User: How does an antibody grip a site where arginines, lysine and histidines mingle with polar groups and small hydrophobic patches? The target is an HNH domain-containing protein from Eubacteriales.

Target sequence: MTERLLNWLKSLIASGDVHPFYCSSQWVRLSHEVLDMDKHECQICKQRGRYRRADLVHHVNHVKDAPERALDIWYTDADGNRKRNLISVCKDCHETVCHPERMRKCSGGAPLTIERWD

Starting antibody Fv: VH: EVQLLESGGGLVQPGGSLRLSCAASGFTEPISVDSWVRQAPGKGLEWVSSIISRAGNTYYADSVKGRFTISRDNSKNTLYLQMNSLRAEDTAVYYCARNNFNFGVTSTLTIVWGQGTTVTVSS VL: QAVLTQPASLSASPGASASLTCTLRSGISVGEYGIYWYQQKPGSPPQYLLRYMSDSDKQQGSGVPSRFSGSKDASANAGILLISGLQSEDEADYYCMIFDGNILVFGGGTKLTVL

This is the structural model for those sequences.
């Protein structure tokens, strides 16, 4: 992530509305890459032993808490283990497991992924 | 390693209340499903309630709806079960169980049970 | 109608194999669910053994011997826990479980006797 993009994202967090980040071309392209990487399977349902189509990408480390990782698919945890920072999820898991908050659409049409908020 | 420790069990009269706690320590996976599961003497495992660590959504078995409340203090990594209007059939060992969603290089679900705390509802 | 049905008891000889079944009720398919298995010995909490969804999507619990394995019998609509090379320490209660969304659904348990 470039320093310019990071500073922009930090300004969005300070304003209380990160929605423009989730509409950015950088995020939209990366979210498609993650969905393809996960074969459009919900990663939470998969660990429960269910196959469900993923519709969006979720930040395991919330953007407001770790804006420098917002475009990182992977991160290294405190124990030195590599972990996914971005996971593909279905809408139901996003709303009932990942976030309590409602999703919003991007300007100019329906989003390709619906991970919106942190 | 994740460790779970239940507390708050005891002897209580029918109609009474108890609050169970489950303190978790170890790995801090950001997404988990925390559950209470009970086992009456000589009986099988019965799911009681679940809460999602992030979303906070709660789920209850029909046998406890309206009487029991599950909650979680994320800052203390502690799960609670408030039990009101207790009945004799609530007598059981109460386990907490934590199912952590692990998205590492090898995707694994971490599943841990506590040792249990005994609740006895008796006149 | 119980969601998961297990036989109440099963007996097998030391060194033999035991096949424990977990049958899903009509209207839900074993092919759509990962089947979780737990072992419980008297006076102890349940211990996670394994999860089976398919041969390419399964997990062995930490420290669980490879003689414990999972499978499915689609024609019987059942998950299977196979215990090969039975030892006296395998005498225990065995529970299956599935997630129904964000809730846990347990079978009634099978008491395995090794005699």
């Amino acid at each position: 992530m470039t320093e310019r993009l990071l500073n922009w994202l930090k300004s969005l967090i300070a304003s209380g509305d990160v929605h423009p980040f989730y509409c950015s071309s950088q995020w939209v392209r990366l979210s498609h890459e993650v969905l393809d990487m996960d074969k459009h399977e919900c990663q939470i349902c998969k660990q429960r032993g269910r196959y469900r189509r993923a519709d969006l990408v979720h930040h395991v480390n919330h953007v407001k808490d770790a804006p420098e990782r917002a475009l990182d698919i992977w991160y290294t945890d405190a124990d030195g283990n590599r972990k996914r920072n971005l996971i593909s999820v279905c809408k139901d898991c996003h709303e009932t497991v990942c976030h309590p908050e409602r999703m919003r659409k991007c300007s100019g049409g329906a989003p390709l992924t619906i991970e919106r908020w942190d | 390693e994740v460790q779970l420790l239940e507390s708050g069990g005891g002897l209580v009269q029918p109609g009474g209340s108890l609050r169970l706690s489950c303190a978790a320590s170890g790995f801090t996976e950001p997404i988990s499903v925390d559950s209470w599961v009970r086992q009456a003497p000589g009986k099988g495992l019965e799911w009681v309630s679940s809460i999602i660590s992030r979303a906070g959504n709660t789920y209850y078995a029909d046998s406890v709806k309206g009487r029991f409340t599950i909650s979680r203090d994320n800052s203390k990594n502690t799960l609670y079960l408030q039990m009101n209007s207790l009945r004799a059939e609530d007598t059981a060992v109460y386990y907490c169980a934590r199912n952590n969603f692990n998205f590492g290089v090898t995707s694994t679900l971490t599943i841990v049970w506590g040792q249990g705390t005994t609740v006895t509802v008796s006149s | 109608q119980a969601v998961l049905t297990q036989p109440a008891s099963l007996s097998a000889s030391p060194g033999a194999s035991a096949s424990l079944t977990c049958t899903l009720r009509s209207g839900i398919s074993v092919g759509e669910y990962g089947i979780y298995w737990y072992q419980q010995k008297p006076g102890s909490p349940p211990q996670y053994l394994l999860r089976y969804m398919s041969d390419s999507d399964k997990q062995q619990g930490s420290g669980v011997p490879s003689r414990f394995s999972g499978s499915k019998d689609a024609s019987a609509n059942a998950g299977i826990l196979l215990i090969s090379g039975l030892q006296s320490e395998d005498e225990a209660d065995y529970y299956c479980m599935i997630f129904d969304g964000n809730i846990l659904v347990f079978g009634g348990g099978t008491k395995l006797t090794v005699l």

Reply: Burying polar groups costs them their water, so a binder must offer other partners while fitting the surface. Every structure and binding verdict here is a prediction from a modeled interface, not a measurement. Numbering is sequential along each chain, and each trial is compared with the reference, the best design so far.

User: Heavy-chain Phe103 rests against target Gln43, Gln47, Arg84 and Ile87, with a backbone hydrogen bond to Arg84. Say whether Phe103Glu raises binding.

Reply: It doesn't; predicted binding falls sharply, and no reliable pose emerges. A carboxylate probably suits this partly nonpolar spot poorly.

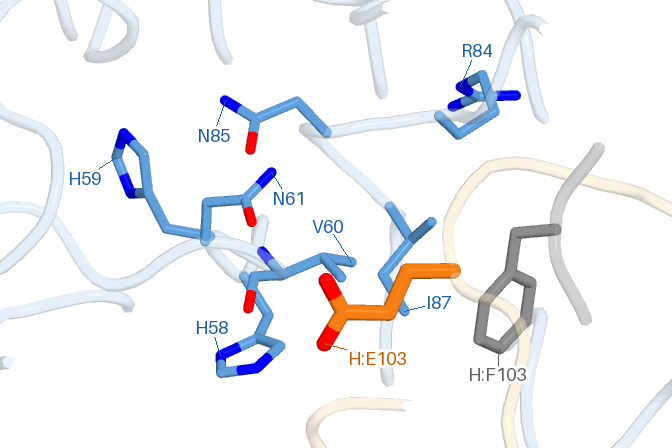
Heavy-chain Phe103Glu is laid onto the earlier pose, old side chain gray and new orange, with target residues including Val60, Arg84 and Ile87 in blue. Dashes in these pictures mark polar contacts in a single prediction; the text goes by what most predictions agree on, which may be fewer bonds.

User: Light-chain Asn102 hydrogen-bonds to target Arg48. I'm curious whether Asn102Asp holds the target more firmly than the reference does.

Reply: No, less firmly in the prediction. A salt bridge looks plausible on paper, but the pose is too uncertain to explain the loss.

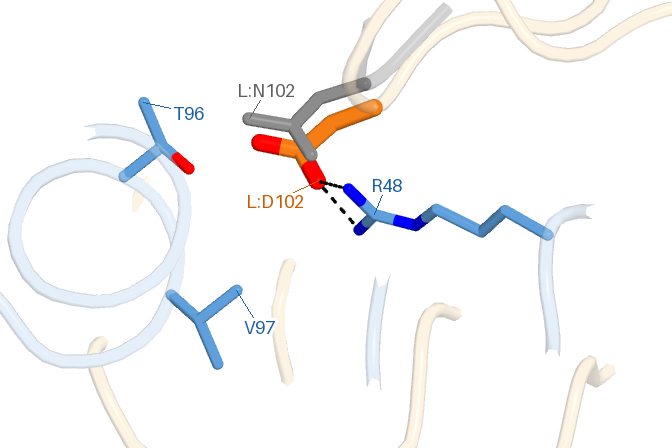
Light-chain Asn102Asp appears with target Arg48, Thr96 and Val97.

User: Consider heavy-chain Val105Ile, where valine grazes target Trp74 and Arg82. Does it raise, lower or preserve binding?

Reply: It preserves predicted binding. Isoleucine only brushes Arg82, so its extra carbon probably buries little.

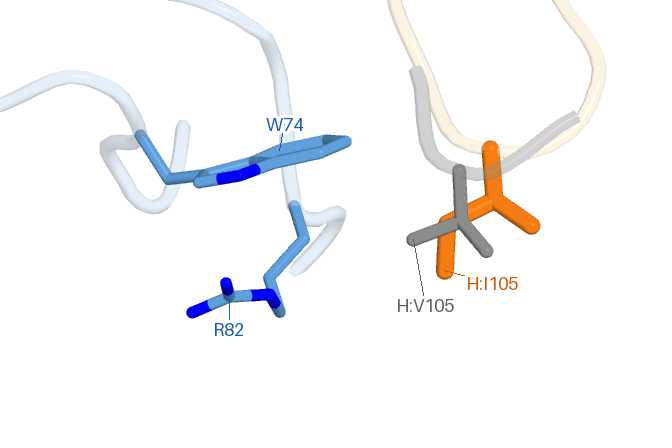
Heavy-chain Val105Ile appears with target Trp74 and Arg82.

User: Heavy-chain Gly104 lightly touches target Trp74, Arg82 and Lys83. Does Gly104Tyr reduce affinity?

Reply: Yes, predicted affinity drops steeply, with no dependable pose. The loop may need glycine's small size or backbone freedom.

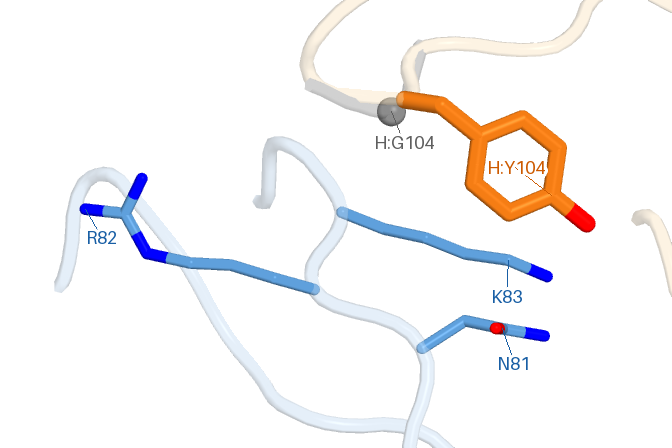
Heavy-chain Gly104Tyr appears with target Asn81, Arg82 and Lys83.

User: Light-chain Tyr33 lies against target Arg50, while light-chain Asn102 bonds to target Arg48. Say whether Tyr33Phe + Asn102Pro raises binding.

Reply: It doesn't; modeled binding is far weaker and the pose uncertain. Losing two polar groups or constraining the backbone could hurt, but neither replacement is isolated.

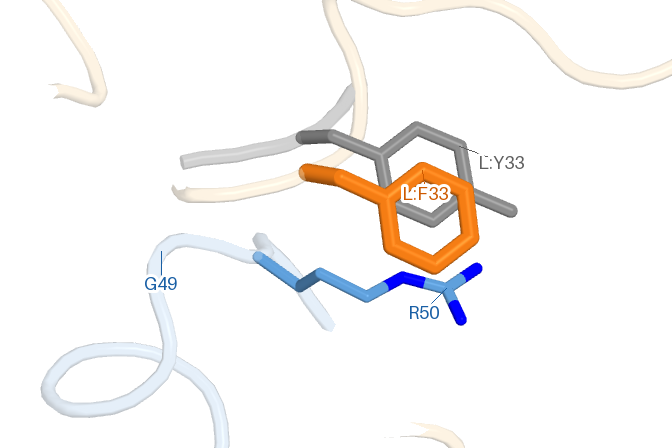
Light-chain Tyr33Phe appears with target Gly49 and Arg50.

User: Heavy-chain Ala55 touches target His99, and heavy-chain Asn99 has no steady target contact. Does Ala55Ser + Asn99Gln leave the target more firmly bound?

Reply: Yes, more firmly as modeled, and this becomes the reference. Serine keeps the His99 contact and hydrogen-bonds to the backbone of target Thr96, while the longer glutamine bonds to target Arg48. Heavy-chain Leu109 also engages target Gln47 and Arg48. The added polar partners probably help, though either replacement could be responsible.

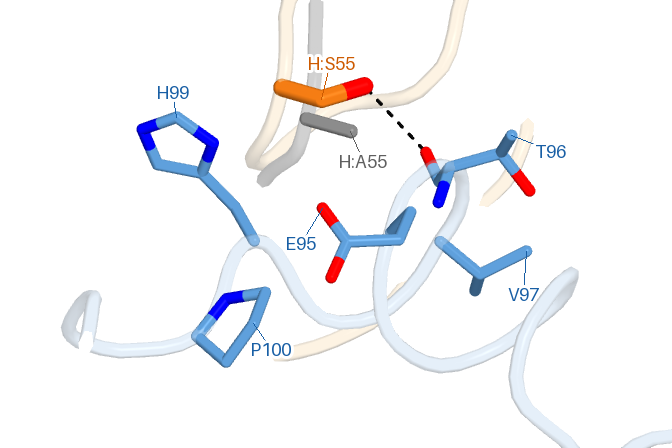
Heavy-chain Ala55Ser appears with target Thr96 and His99.

User: Consider heavy-chain Arg54Asn + Ser55Lys. The arginine bonds to target His58, His62 and the Val60 backbone and touches Cys98; the serine meets target Thr96 and His99. Does binding rise, fall or hold?

Reply: It holds in the prediction, so the reference stays. Asparagine now rests on target His99 and lysine on target Pro100. The lost hydrogen bonds may be worth little, or be offset by this packing.

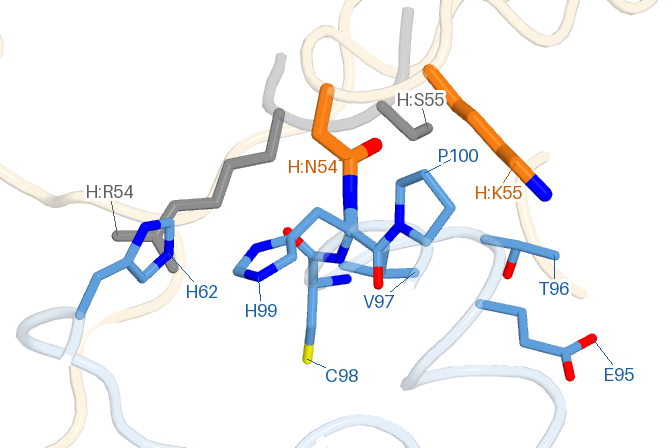
Heavy-chain Arg54Asn + Ser55Lys appears with target His62, Thr96, His99 and Pro100.

User: Heavy-chain Phe103 now touches target Ile44 too, while heavy-chain Gly104 still skims target Trp74, Arg82 and Lys83. Does Phe103Leu + Gly104Val reduce affinity?

Reply: Yes, computed affinity decreases. On the target, leucine keeps Arg84 and Ile87 and gains Val60, but leaves Gln43, Ile44 and Gln47; valine meets Lys83. The loop also loses hydrogen bonds to Gln47 and Lys83, suggesting that the pair unseats it.

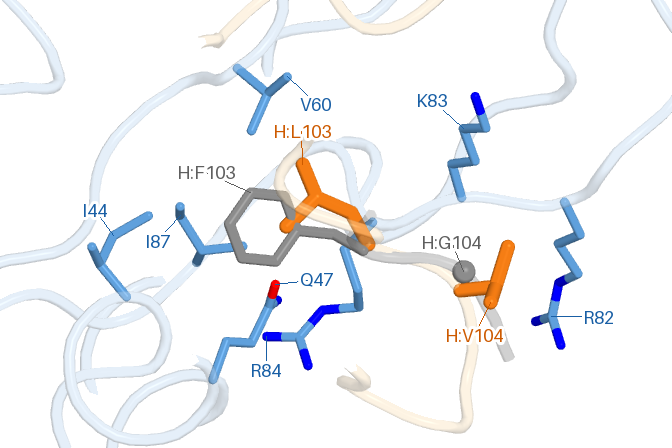
Heavy-chain Phe103Leu + Gly104Val appears with target Gln47, Val60, Lys83, Arg84 and Ile87.

User: Heavy-chain Glu29 forms a salt bridge with target Lys83, and heavy-chain Phe103 spans the target's Gln47 helix and Arg84 strand. Say whether Glu29Trp + Phe103Asp raises binding.

Reply: It doesn't; it lowers predicted binding. Both new residues merely lean on Lys83. Giving up the salt bridge and the ring's packing is the likely cost.

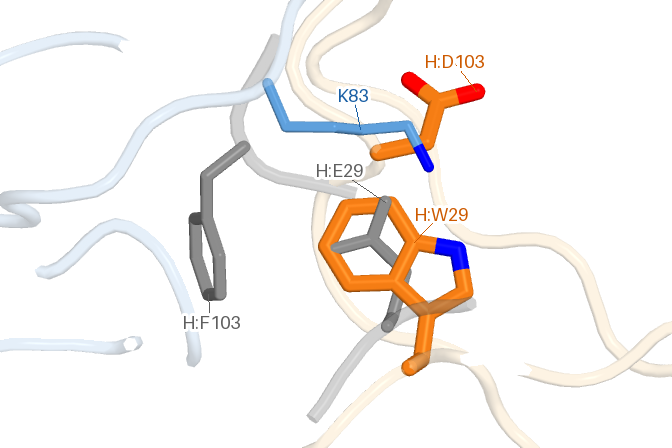
Heavy-chain Glu29Trp + Phe103Asp appears with target Lys83, the old binder laid onto the new pose.

User: At that same ring between helix and strand, I wonder whether heavy-chain Phe103Met binds more firmly.

Reply: No, far less firmly by prediction. Methionine retains target Gln43, Arg84 and Ile87 but loses Ile44 and Gln47. Hydrophobicity alone seems insufficient; the flat, rigid ring may brace the loop.

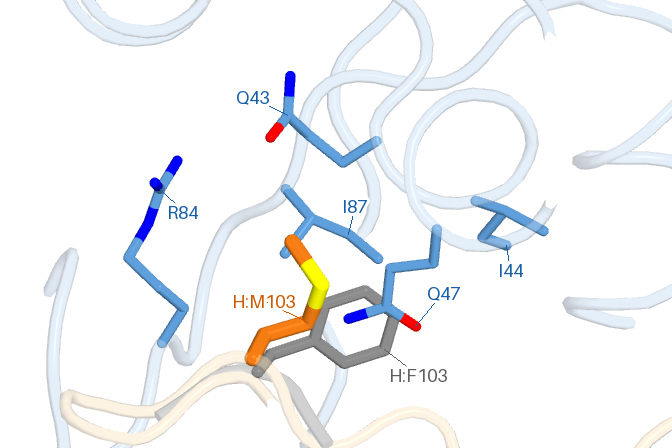
Heavy-chain Phe103Met appears with target Gln43, Ile44, Gln47, Arg84 and Ile87.

User: Consider heavy-chain Arg54Glu + Val105Pro. The arginine bonds to target His58, His62 and Val60, and the valine grazes target Trp74 and Arg82. Does the pair raise, lower or preserve binding?

Reply: It raises predicted binding and becomes the reference. Glutamate bonds to both histidines but not Val60, while proline keeps valine's light contacts. An acid may suit this basic site, and proline may steady its loop, but their contributions cannot be separated.

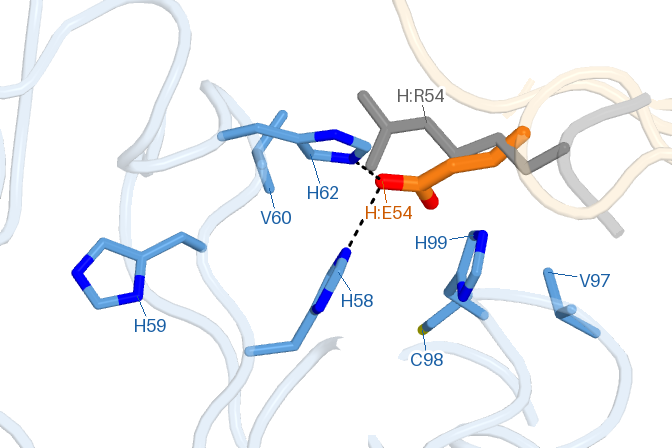
Heavy-chain Arg54Glu appears with target His58, Val60, His62 and Cys98.

User: Light-chain Phe99 sits against target Arg48. Does Phe99Leu reduce affinity?

Reply: No, predicted affinity increases, and the replacement is kept. Leucine still touches Arg48, while light-chain Gly34 and Tyr36 lose hydrogen bonds to the target backbone. The contacts don't explain the gain.

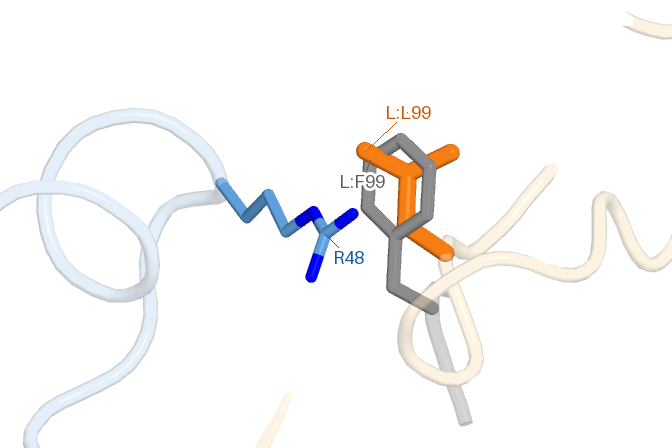
Light-chain Phe99Leu appears with target Arg48.

User: The backbone of heavy-chain Asn102 bonds to target Gln47, which heavy-chain Thr108 only brushes. Say whether Asn102Asp + Thr108Tyr raises binding.

Reply: It doesn't; modeled binding falls. Aspartate keeps the backbone bond and adds a salt bridge to target Lys83, while tyrosine hardly engages. The cost of desolvating the acid or accommodating the ring may outweigh that bridge.

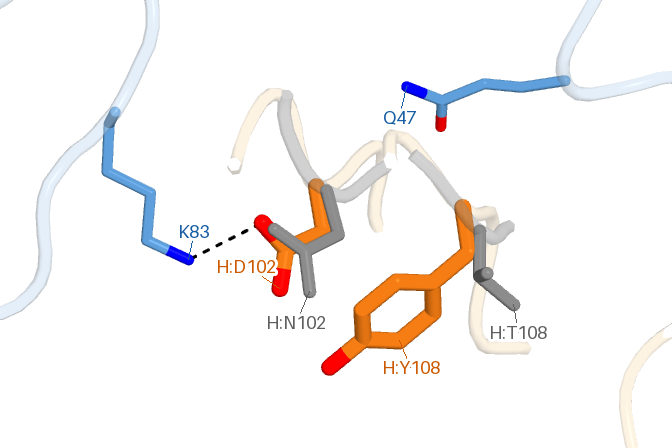
Heavy-chain Asn102Asp + Thr108Tyr appears with target Gln47 and Lys83.

User: Heavy-chain Ser107 rests against target Gln47. I'm curious whether Ser107Gly holds the target more firmly.

Reply: Yes, more firmly in the model, making this the reference. Glycine and heavy-chain Leu109 both gain backbone hydrogen bonds to Gln47. Removing the side chain probably lets the loop settle closer.

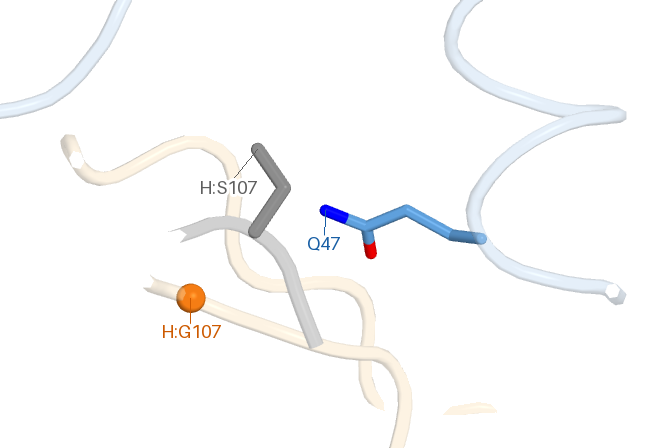
Heavy-chain Ser107Gly appears with target Gln47.

User: Consider heavy-chain Ser55Gly, where serine bonds to the backbone of target Thr96. Does binding rise, fall or hold?

Reply: Predicted binding holds, and serine stays. Glycine makes no lasting contact, but light-chain Asn102 picks up a bond to Thr96. Serine's bond seems dispensable or replaceable.

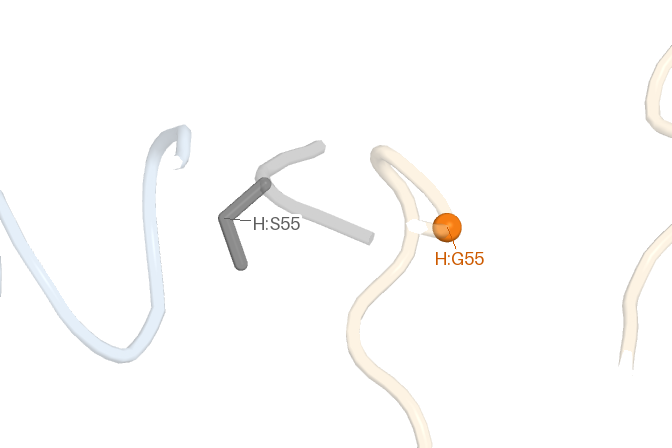
Heavy-chain Ser55Gly appears with the old binder laid onto the new pose and no target residue close enough to draw.

User: Heavy-chain Gly107 and light-chain Glu32 bond through their backbones to target Gln47 and Arg50, respectively. Does Gly107His + Glu32Gln reduce affinity?

Reply: Yes, computed affinity decreases greatly. Both bonds vanish: histidine leans on Gln47, and glutamine just skims target Gly49 and Arg50. Crowding, lost charge attraction or both may be responsible.

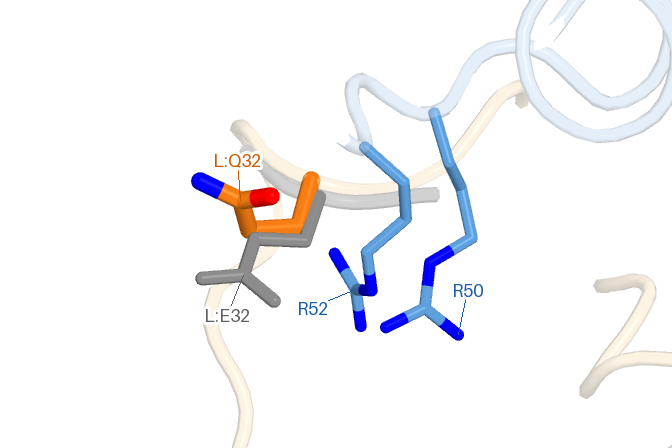
Light-chain Glu32Gln appears with target Arg50 and Arg52.

User: Heavy-chain Leu109 lies against target Gln47 and Arg48 and bonds through its backbone to Gln47, which light-chain Tyr36 grazes. Say whether Leu109Lys + Tyr36Phe raises binding.

Reply: It doesn't; predicted binding falls sharply. Lysine keeps only the Gln47 packing, and phenylalanine has no steady contact. A positive charge near Arg48 is a plausible cause, though the missing hydroxyl may matter too.

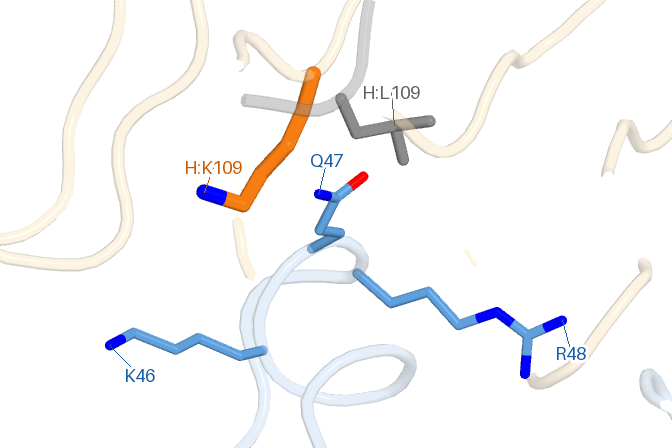
Heavy-chain Leu109Lys appears with target Lys46, Gln47 and Arg48.

User: Which design comes out best, and what does this target want?

Reply: The best carries heavy-chain Arg54Glu + Ala55Ser + Asn99Gln + Val105Pro + Ser107Gly and light-chain Phe99Leu, and is predicted to bind far better than the start.

Final sequence: VH: EVQLLESGGGLVQPGGSLRLSCAASGFTEPISVDSWVRQAPGKGLEWVSSIISESGNTYYADSVKGRFTISRDNSKNTLYLQMNSLRAEDTAVYYCARQNFNFGPTGTLTIVWGQGTTVTVSS VL: QAVLTQPASLSASPGASASLTCTLRSGISVGEYGIYWYQQKPGSPPQYLLRYMSDSDKQQGSGVPSRFSGSKDASANAGILLISGLQSEDEADYYCMILDGNILVFGGGTKLTVL

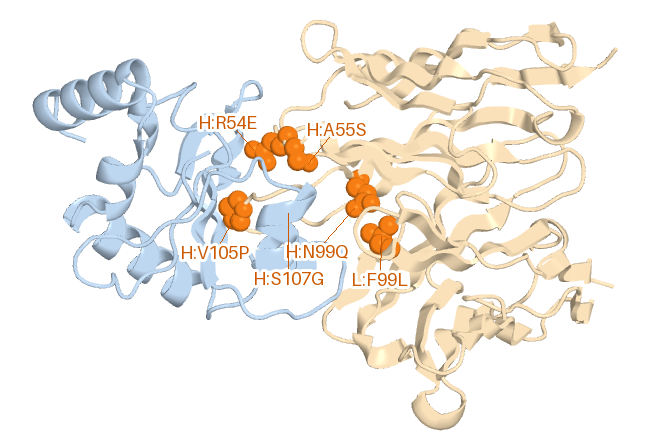
The whole final complex shows the target in pale blue and the binder in pale orange, with side chains that differ from the start as orange spheres.

The predictions favor an interface centered on target Gln47 and Arg48. On the heavy chain, that means aromatic Phe101 and Phe103 for packing, Gly107 and nonpolar Leu109 offering backbone bonds to Gln47, and the Gln99 amide reaching Arg48. Light-chain Leu99 and neutral Asn102 also meet that arginine.

Around this center, the favored design pairs acidic heavy-chain Glu29 with target Lys83, heavy-chain Glu54 with target His58 and His62, and light-chain Glu32 and Tyr33 with target Arg50. Heavy-chain positions 54, 55 and 105 tolerate some variety.

The predictions disfavor replacing heavy-chain Phe103 or enlarging heavy-chain Gly104. Paired trials also caution against bulk at heavy-chain 107 and positive charge at heavy-chain 109. Although the site is basic, the variants with an acid at heavy-chain 102 or 103 or light-chain 102 all lose predicted binding, so fit appears to come before charge matching.